A small metal-binding domain offers an antibody an awkward mixture of chemistry. At this site, a loop bearing a cysteine led into a helix that displayed a histidine, small nonpolar side chains and charges of both signs, with an acidic patch alongside. A binder had to cover the nonpolar surface while finding partners for the polar groups it screened from water. The target was an HMA (heavy-metal-associated) domain-containing protein from Actinomycetota, and the binder was an antibody Fv.

Target sequence: MATSTYTVTGMTCGHCVASVRQEIGKIDGVTSVDVDLASGRVQVESAAPLAAADVAAAVDEAGYQVAS

Starting design: VH: QVQLVESGGGVVRPGRSLRLSCAASGFTSRNGSDNWVRQAPGKGLEWVAYILGGDDQIYYRDSVKGRFTISRDDSKNTLYLQMNSLRTEDTAVYYCARDYEGEDVPSSELLVEVVWGLGTTVTVSS VL: DIVMTQSPLSLSVTPGEPASISCRSSQSVLRKKRYNMLDWYLQKPGHSPQLLIYLASNRASGVPDRFSGSGSGTEYTLKISRVEAEDVGVYYCMQPFQFPYTFGQGTKLEIK

Here is the predicted structure of the unmutated complex.
Amino acid sequence: MATSTYTVTGMTCGHCVASVRQEIGKIDGVTSVDVDLASGRVQVESAAPLAAADVAAAVDEAGYQVAS
Amino acid sequence: QVQLVESGGGVVRPGRSLRLSCAASGFTSRNGSDNWVRQAPGKGLEWVAYILGGDDQIYYRDSVKGRFTISRDDSKNTLYLQMNSLRTEDTAVYYCARDYEGEDVPSSELLVEVVWGLGTTVTVSS
Amino acid sequence: DIVMTQSPLSLSVTPGEPASISCRSSQSVLRKKRYNMLDWYLQKPGHSPQLLIYLASNRASGVPDRFSGSGSGTEYTLKISRVEAEDVGVYYCMQPFQFPYTFGQGTKLEIK
Repeated sequence: MATSTYTVTGMTCGHCVASVRQEIGKIDGVTSVDVDLASGRVQVESAAPLAAADVAAAVDEAGYQVAS
Repeated sequence: QVQLVESGGGVVRPGRSLRLSCAASGFTSRNGSDNWVRQAPGKGLEWVAYILGGDDQIYYRDSVKGRFTISRDDSKNTLYLQMNSLRTEDTAVYYCARDYEGEDVPSSELLVEVVWGLGTTVTVSS
Repeated sequence: DIVMTQSPLSLSVTPGEPASISCRSSQSVLRKKRYNMLDWYLQKPGHSPQLLIYLASNRASGVPDRFSGSGSGTEYTLKISRVEAEDVGVYYCMQPFQFPYTFGQGTKLEIK
């Protein structure tokens, strides 16, 4: 089991959080996605370590950005 | 079970101030943004102001910028709208609304909730 | 500012008949190629607004399945498959895509 944490920028409402959670949740092996709207913190639990690029692509698909 | 209740409306002359409050109860999610939306008599809905994360992200409609201040006191679960330099065109029912992500859904699903208060009436007249 | 334009502005429907309301935005409210940032609200007489549809096509909790939303980009539609007496009120589209958030003018639905 792996836990990874990201900061996502551009989220302003529940619609944004829901979209980010949905796209990250589509990544194979993701078991939980915890989003904190106010801070932009996103914590992902997965069966195995995720590639950071896959998470960044999922966030981009939702219309937001992972801060570097 | 969740509820928003506005208060603080009244009748005032132009140029005066009012402070609206919006008391929140029953919410378990912290993933939400708060808004003020108003409705002039016989008219449509008009967004006024937005706040997220206390004072981190705040936006206003242009016609109220510099006159209105949105704020939140997390210890009281209360949203505020301080309205200064009131004009007759500010006459409306003022609603607070919370837009938040629903809880306890599978990671790959969407759930959005928007809850509105009952409204408080502001009348600005000579 | 994104202008939201509804049509018709008034609608009179016989109970049991379908109704359709259009909403056009002055610019796209589609985030990326997938997330249409468009909500529909109903304000029943004497009440505050209530969410019906979010992200163009998702029904809010407790909303009957006779309500459906569709569209993408700049054109969106709310449909009621069989209008009931409780559906009377004013329908608004709203975009939470960018600030300032904006509403359509409203569509008043009445029973014939």

Every structure and every verdict on binding came from computation, not measurement. Residues are numbered sequentially along each chain, not by an antibody scheme. Binder residues carry the prefix VH or VL, and the rest belong to the target.

In the starting model, both antibody chains surrounded H15. VH also met the loops containing T12 and L37 and ran along the helix past R21, while CDR-L1 of VL spanned E23 and the stretch from D60 to Y64. Each variant was made from, and compared with, the best design so far, here called the working design.

## VH L52V

For the VH L52V variant, predicted affinity stayed level with that of the starting design. The leucine, in CDR-H2, had rested against T12, L37 and A38, and the shorter valine kept the latter two. Elsewhere, VH D99 exchanged its hydrogen bond to H15 for contact with C13. Reaching T12 from this position appeared dispensable, and the working design was left unchanged.

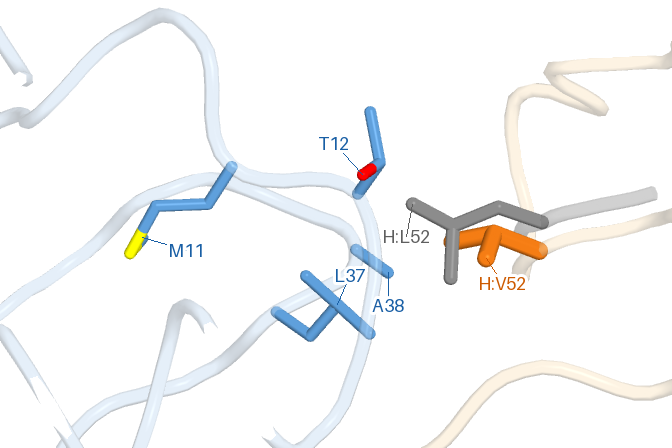
VH L52V near M11, T12, L37 and A38, with the old side chain in gray, the new one in orange and target residues in blue. Each close-up shows one of several predicted models, with close polar atoms joined by dashes; some don't hold up in repeat predictions, and the text doesn't count them.

## VH E101R/VL D39N

The VH E101R/VL D39N variant was set against the working design, and its predicted binding was judged far worse. VH E101, in CDR-H3, had lain against V17 and A18 and formed a salt bridge with R21, while VL D39, in CDR-L1, had hydrogen-bonded to H15. The variant could not be placed reliably on the target. Arginine may have repelled R21, and a neutral amide may have partnered the histidine less well, but the two effects could not be separated. Neither mutation was kept.

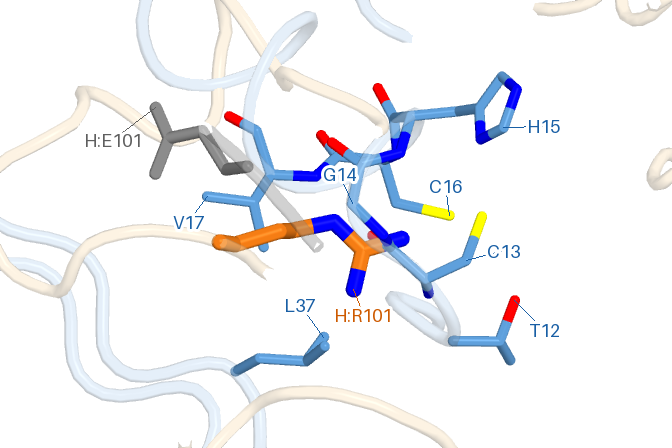
VH E101R, with the variant laid onto the earlier design's pose, shown with target residues T12 to V17 and L37.

## VH V112Q

Following VH V112Q, the complex was predicted to be less stable. The valine, in CDR-H3, had provided a compact nonpolar surface beside H15. No dependable binding geometry emerged for glutamine, although a longer, polar side chain plausibly fitted poorly among the residues enclosing the ring. Valine was retained.

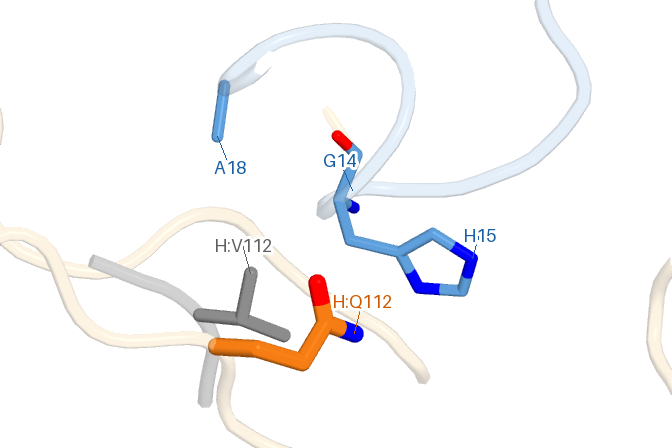
VH V112Q with target residues G14, H15 and A18.

## VH L110W

With VH L110W, predicted affinity fell relative to the working design. This CDR-H3 leucine had covered A18 and Q22, one helical turn apart. The variant's pose was uncertain, so the tryptophan's contacts were unknown, but its broad, rigid indole may have been too large to sit there. Leucine stayed.

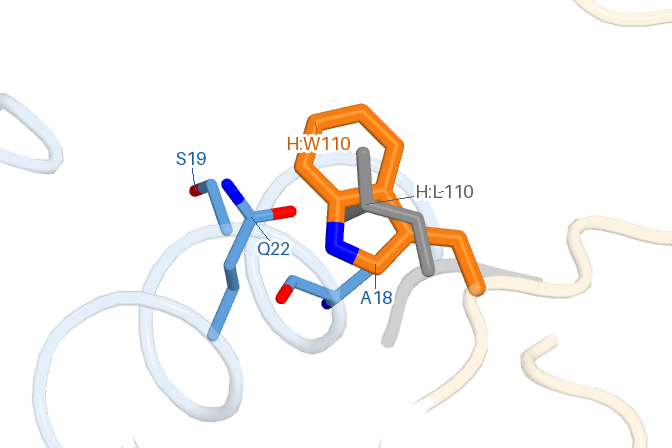
VH L110W beside target residues A18, S19 and Q22.

## VH S108D

When VH S108D was compared with the working design, its computed binding was judged equivalent. The CDR-H3 serine had touched G25, whereas the aspartate hydrogen-bonded to Q22 through its main chain, and VH S33 gained a bond to the backbone of T12. Neither new bond used the added carboxylate, which may explain why the charge brought no advantage. The mutation was not adopted.

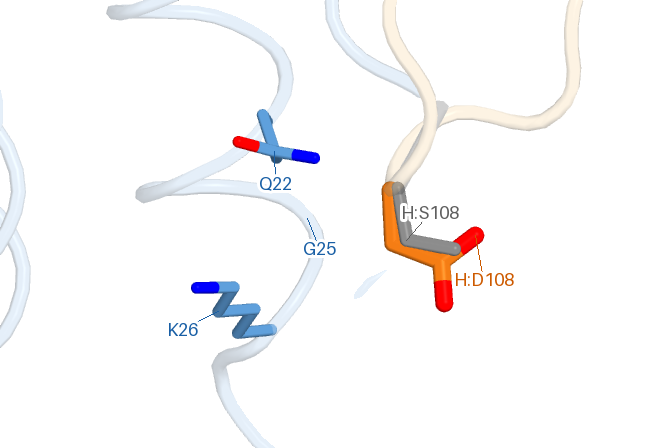
VH S108D with target residues Q22, G25 and K26.

## VL K32R

After VL K32R, the modelled complex was about as stable as before. The lysine, in CDR-L1, had formed a salt bridge with D60 and lain against G63. Arginine preserved both interactions and added a hydrogen bond to the D60 backbone. The two long cations seemed to serve much the same role, and the working design kept its lysine.

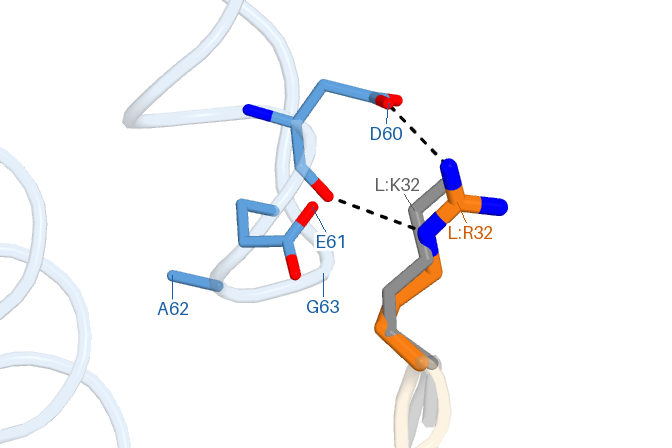
VL K32R alongside target residues D60, E61, A62 and G63.

## VL D39F

For VL D39F, predicted affinity for the target dropped. The aspartate had both touched H15 and hydrogen-bonded to it, and the variant gave no trustworthy pose. A phenyl ring is much bulkier and cannot make that bond, so crowding, the loss of a polar partner, or both could have been responsible. The variant was set aside.

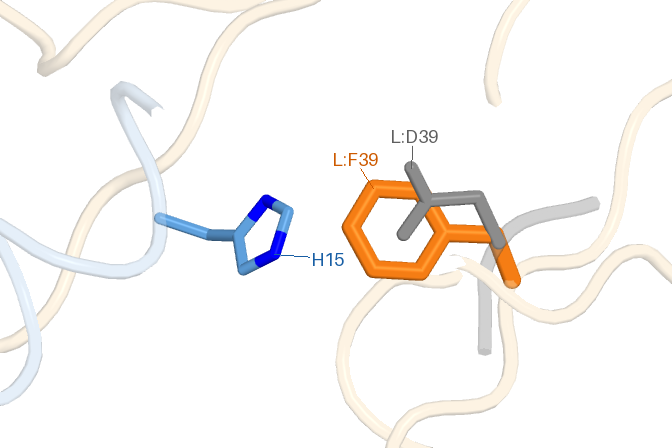
VL D39F and target residue H15.

## VH E101V

The VH E101V variant was judged equivalent to the working design in predicted binding. Valine gave up the glutamate's salt bridge with R21 and its contact with A18, settling against G14 and V17. VH S107 reached V33 and VH D99 reached C13, but VH N31 lost its packing against L37, and the hydrogen bonds from VH D99 to H15 and VL Y35 to Q22 disappeared. The salt bridge thus seemed replaceable, although valine was not carried forward.

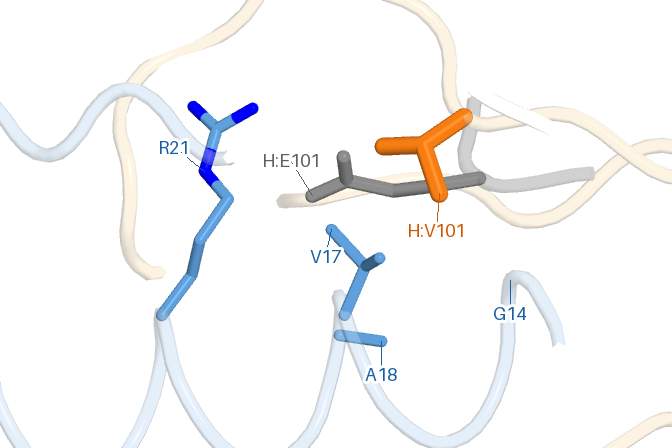
VH E101V among target residues G14, V17, A18 and R21.

## VH Q57R/VH S107P

Following VH Q57R/VH S107P, the complex was predicted to be more stable, and this variant became the working design. In CDR-H2, the glutamine had only grazed M11 and T12, whereas arginine hydrogen-bonded to the backbones of M11 and A38, linking two target loops. In CDR-H3, proline, like the serine before it, merely skirted R21, Q22, G25 and T31 to V33. VH D99 traded its H15 bond for contact with C13, and packing was lost between VH L52 and A38 and between VL R34 and E61.

A guanidinium group is well suited to backbone carbonyls, and proline may have stiffened its loop. Because the mutations came together, neither could be credited alone.

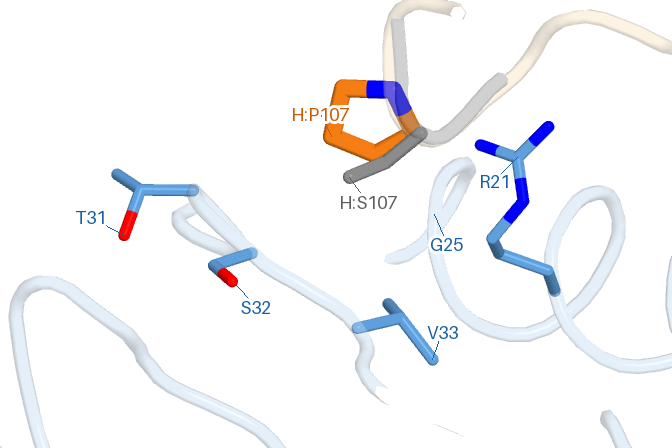
VH S107P with target residues R21, G25, T31, S32 and V33.

## VL Y101S

For VL Y101S, predicted affinity held level with the new working design. The CDR-L3 tyrosine had made only glancing contact with T12 and C13, and serine made none that persisted. VH D99 returned from C13 to its bond with H15. The aromatic ring apparently contributed little here, but removing it gained nothing, and it was retained.

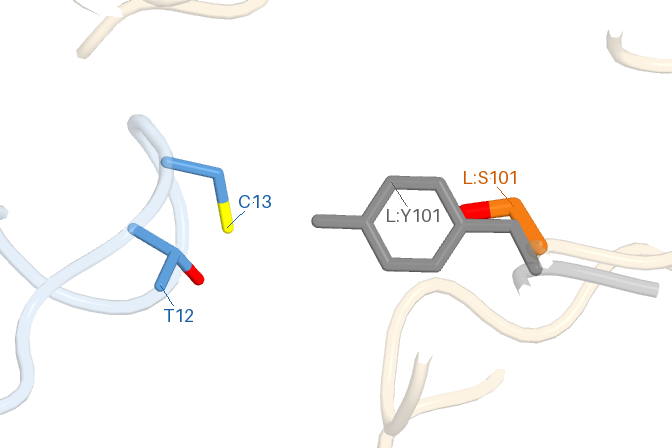
VL Y101S near target residues T12 and C13.

## VH N31Y

The VH N31Y variant was weighed against the working design, and its predicted binding came out worse. The CDR-H1 asparagine had hydrogen-bonded to the backbones of V35 and L37 while resting against V17 and L37. Tyrosine packed only against A38. Across the interface, VL R31 left G63 and bonded to S19 and the A62 backbone, and VL R34 regained its packing against E61. These additions apparently did not make up for a small amide matched to the target's main chain, so asparagine was kept.

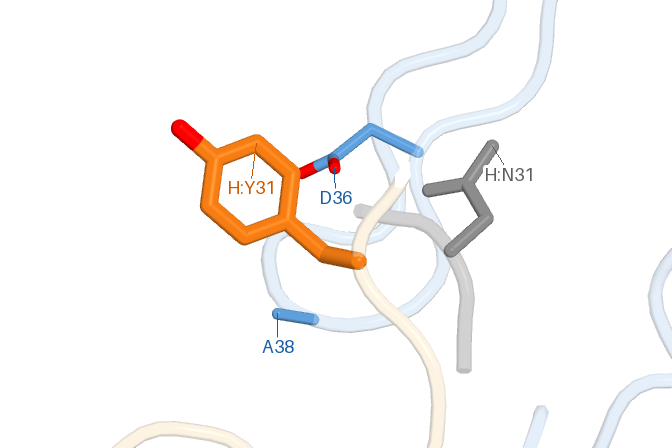
VH N31Y, with the old binder laid onto the new pose, beside target residues D36 and A38.

## VH D55S

After VH D55S, the computed stability of the complex was essentially unchanged. Aspartate and serine alike only brushed A38 from CDR-H2, although VH R57 lost its bond to the A38 backbone in the variant. Neither that single bond nor the peripheral negative charge seemed decisive. The working design stood.

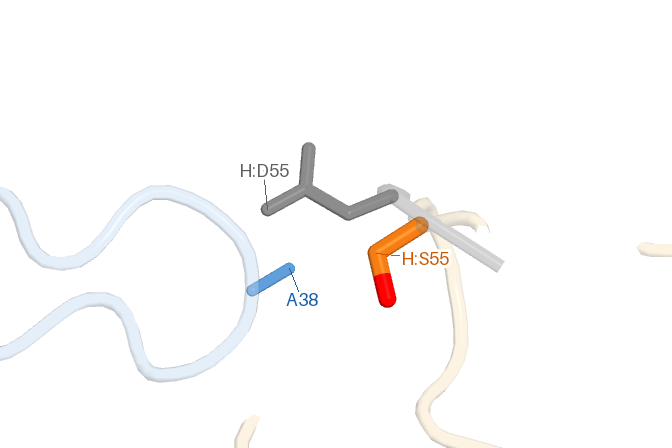
VH D55S next to target residue A38.

## VH Y50E

With VH Y50E, predicted affinity remained level. This CDR-H2 tyrosine had lain against T12 and bonded to its backbone, whereas glutamate scarcely reached it. Instead, VL F99 packed against T12 and VL Y101 hydrogen-bonded to it, which may have compensated. VH D99 also switched from C13 to H15, and VH N31 lost its packing against L37. The mutation was not taken up.

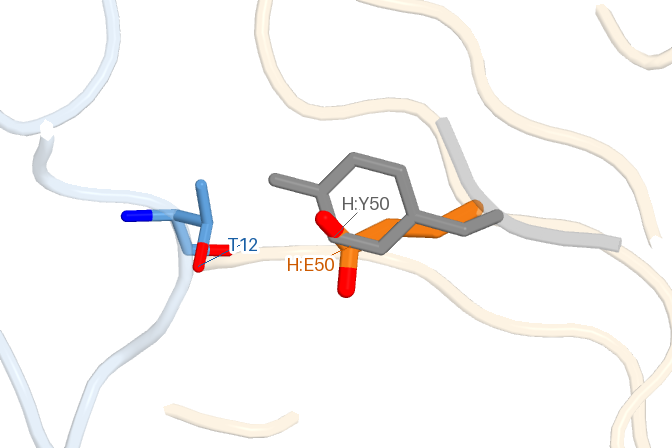
VH Y50E and target residue T12.

## VL K32G

The VL K32G variant was compared with the working design, and its predicted binding was judged far better. The lysine had contacted D60, E61 and G63, with a salt bridge to D60, while glycine made only faint contact with this stretch. The neighbouring VL K33, however, now lay against E61 and formed a backbone-to-backbone hydrogen bond with it. VL R31 lost its bond to Y64.

Glycine lacks a side chain and permits backbone angles that are unfavourable for lysine or arginine. It may therefore have let CDR-L1 settle against the target in a way that neither cation allowed. The mutation joined the working design.

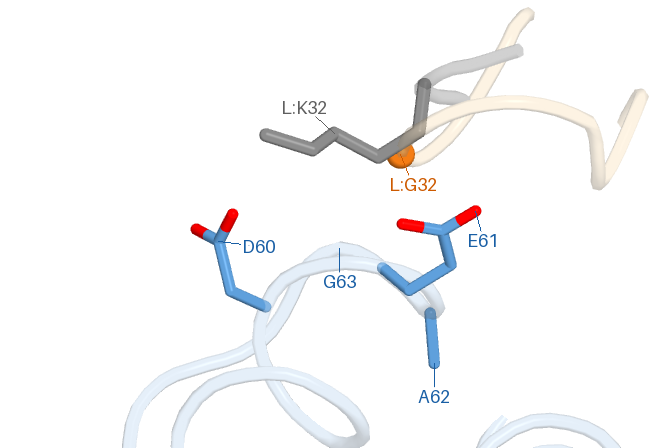
VL K32G alongside target residues D60, E61, A62 and G63.

## VL M37F

Following VL M37F, the complex was predicted to be equally stable. Phenylalanine kept the CDR-L1 methionine's contact with H15 and extended to C16, while VH V105 lost its packing against R21. This side of the histidine's enclosure seemed to accept either nonpolar residue, and methionine remained.

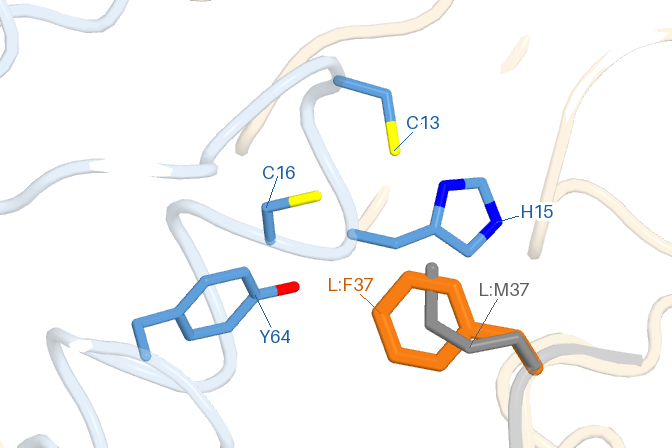
VL M37F with target residues C13, H15, C16 and Y64.

## VH E101A

For VH E101A, predicted affinity rose relative to the working design, and the mutation was kept. Alanine lost the salt bridge with R21 but preserved contact with V17 and A18 and added G14. R21 changed partners, bonding to the backbone of VH G102 in place of those of VH V105 and VH E109, and no longer packing against VH V105.

A methyl group may have fitted this nonpolar patch without the cost of stripping water from a carboxylate. The larger valine had lost A18 and brought no gain, consistent with a preference for small size, although it was tested in an earlier working design.

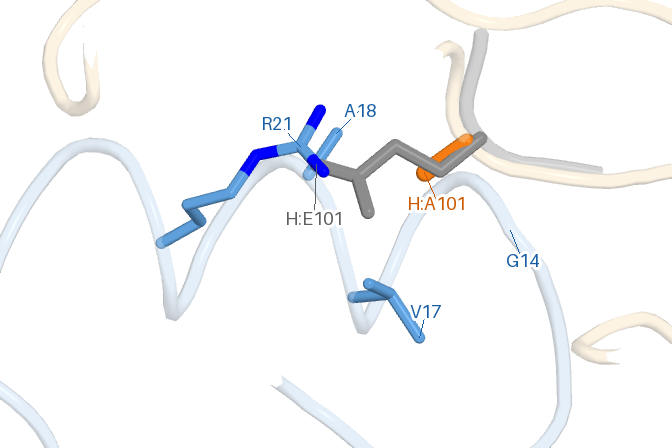
VH E101A among target residues G14, V17, A18 and R21.

## The resulting interface

The best design overall carried VH Q57R/VH E101A/VH S107P/VL K32G. Its predicted binding was far better than that of the starting design, and its interface was modelled with confidence.

Final design: VH: QVQLVESGGGVVRPGRSLRLSCAASGFTSRNGSDNWVRQAPGKGLEWVAYILGGDDRIYYRDSVKGRFTISRDDSKNTLYLQMNSLRTEDTAVYYCARDYAGEDVPPSELLVEVVWGLGTTVTVSS VL: DIVMTQSPLSLSVTPGEPASISCRSSQSVLRGKRYNMLDWYLQKPGHSPQLLIYLASNRASGVPDRFSGSGSGTEYTLKISRVEAEDVGVYYCMQPFQFPYTFGQGTKLEIK

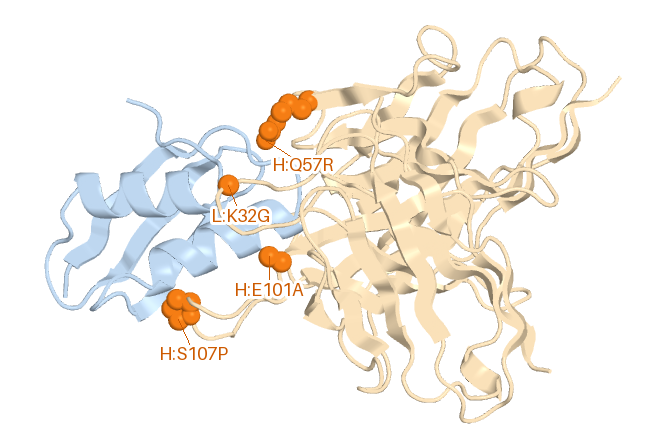
The whole final complex, with the target in pale blue, the binder in pale orange and side chains that differ from the start as orange spheres.

The predictions favoured a binder that enclosed H15 with a hydrogen-bonding aspartate at VL 39, a compact nonpolar residue at VH 112 and methionine or phenylalanine at VL 37. Along the helix, they favoured alanine at VH 101 and leucine at VH 110. They also favoured engaging the target's backbone, through asparagine at VH 31, arginine at VH 57 (introduced together with proline at VH 107) and the main chain of VL K33 beside a glycine at VL 32. The salt bridges from VH 101 and VL 32 proved dispensable, and the substitutions tried at VH 50, 52, 55 and 108 and at VL 101 made little difference. The changes to avoid, on these predictions, were large aromatic residues at VH 31, VH 110 or VL 39, glutamine at VH 112, and the combination of arginine at VH 101 with asparagine at VL 39.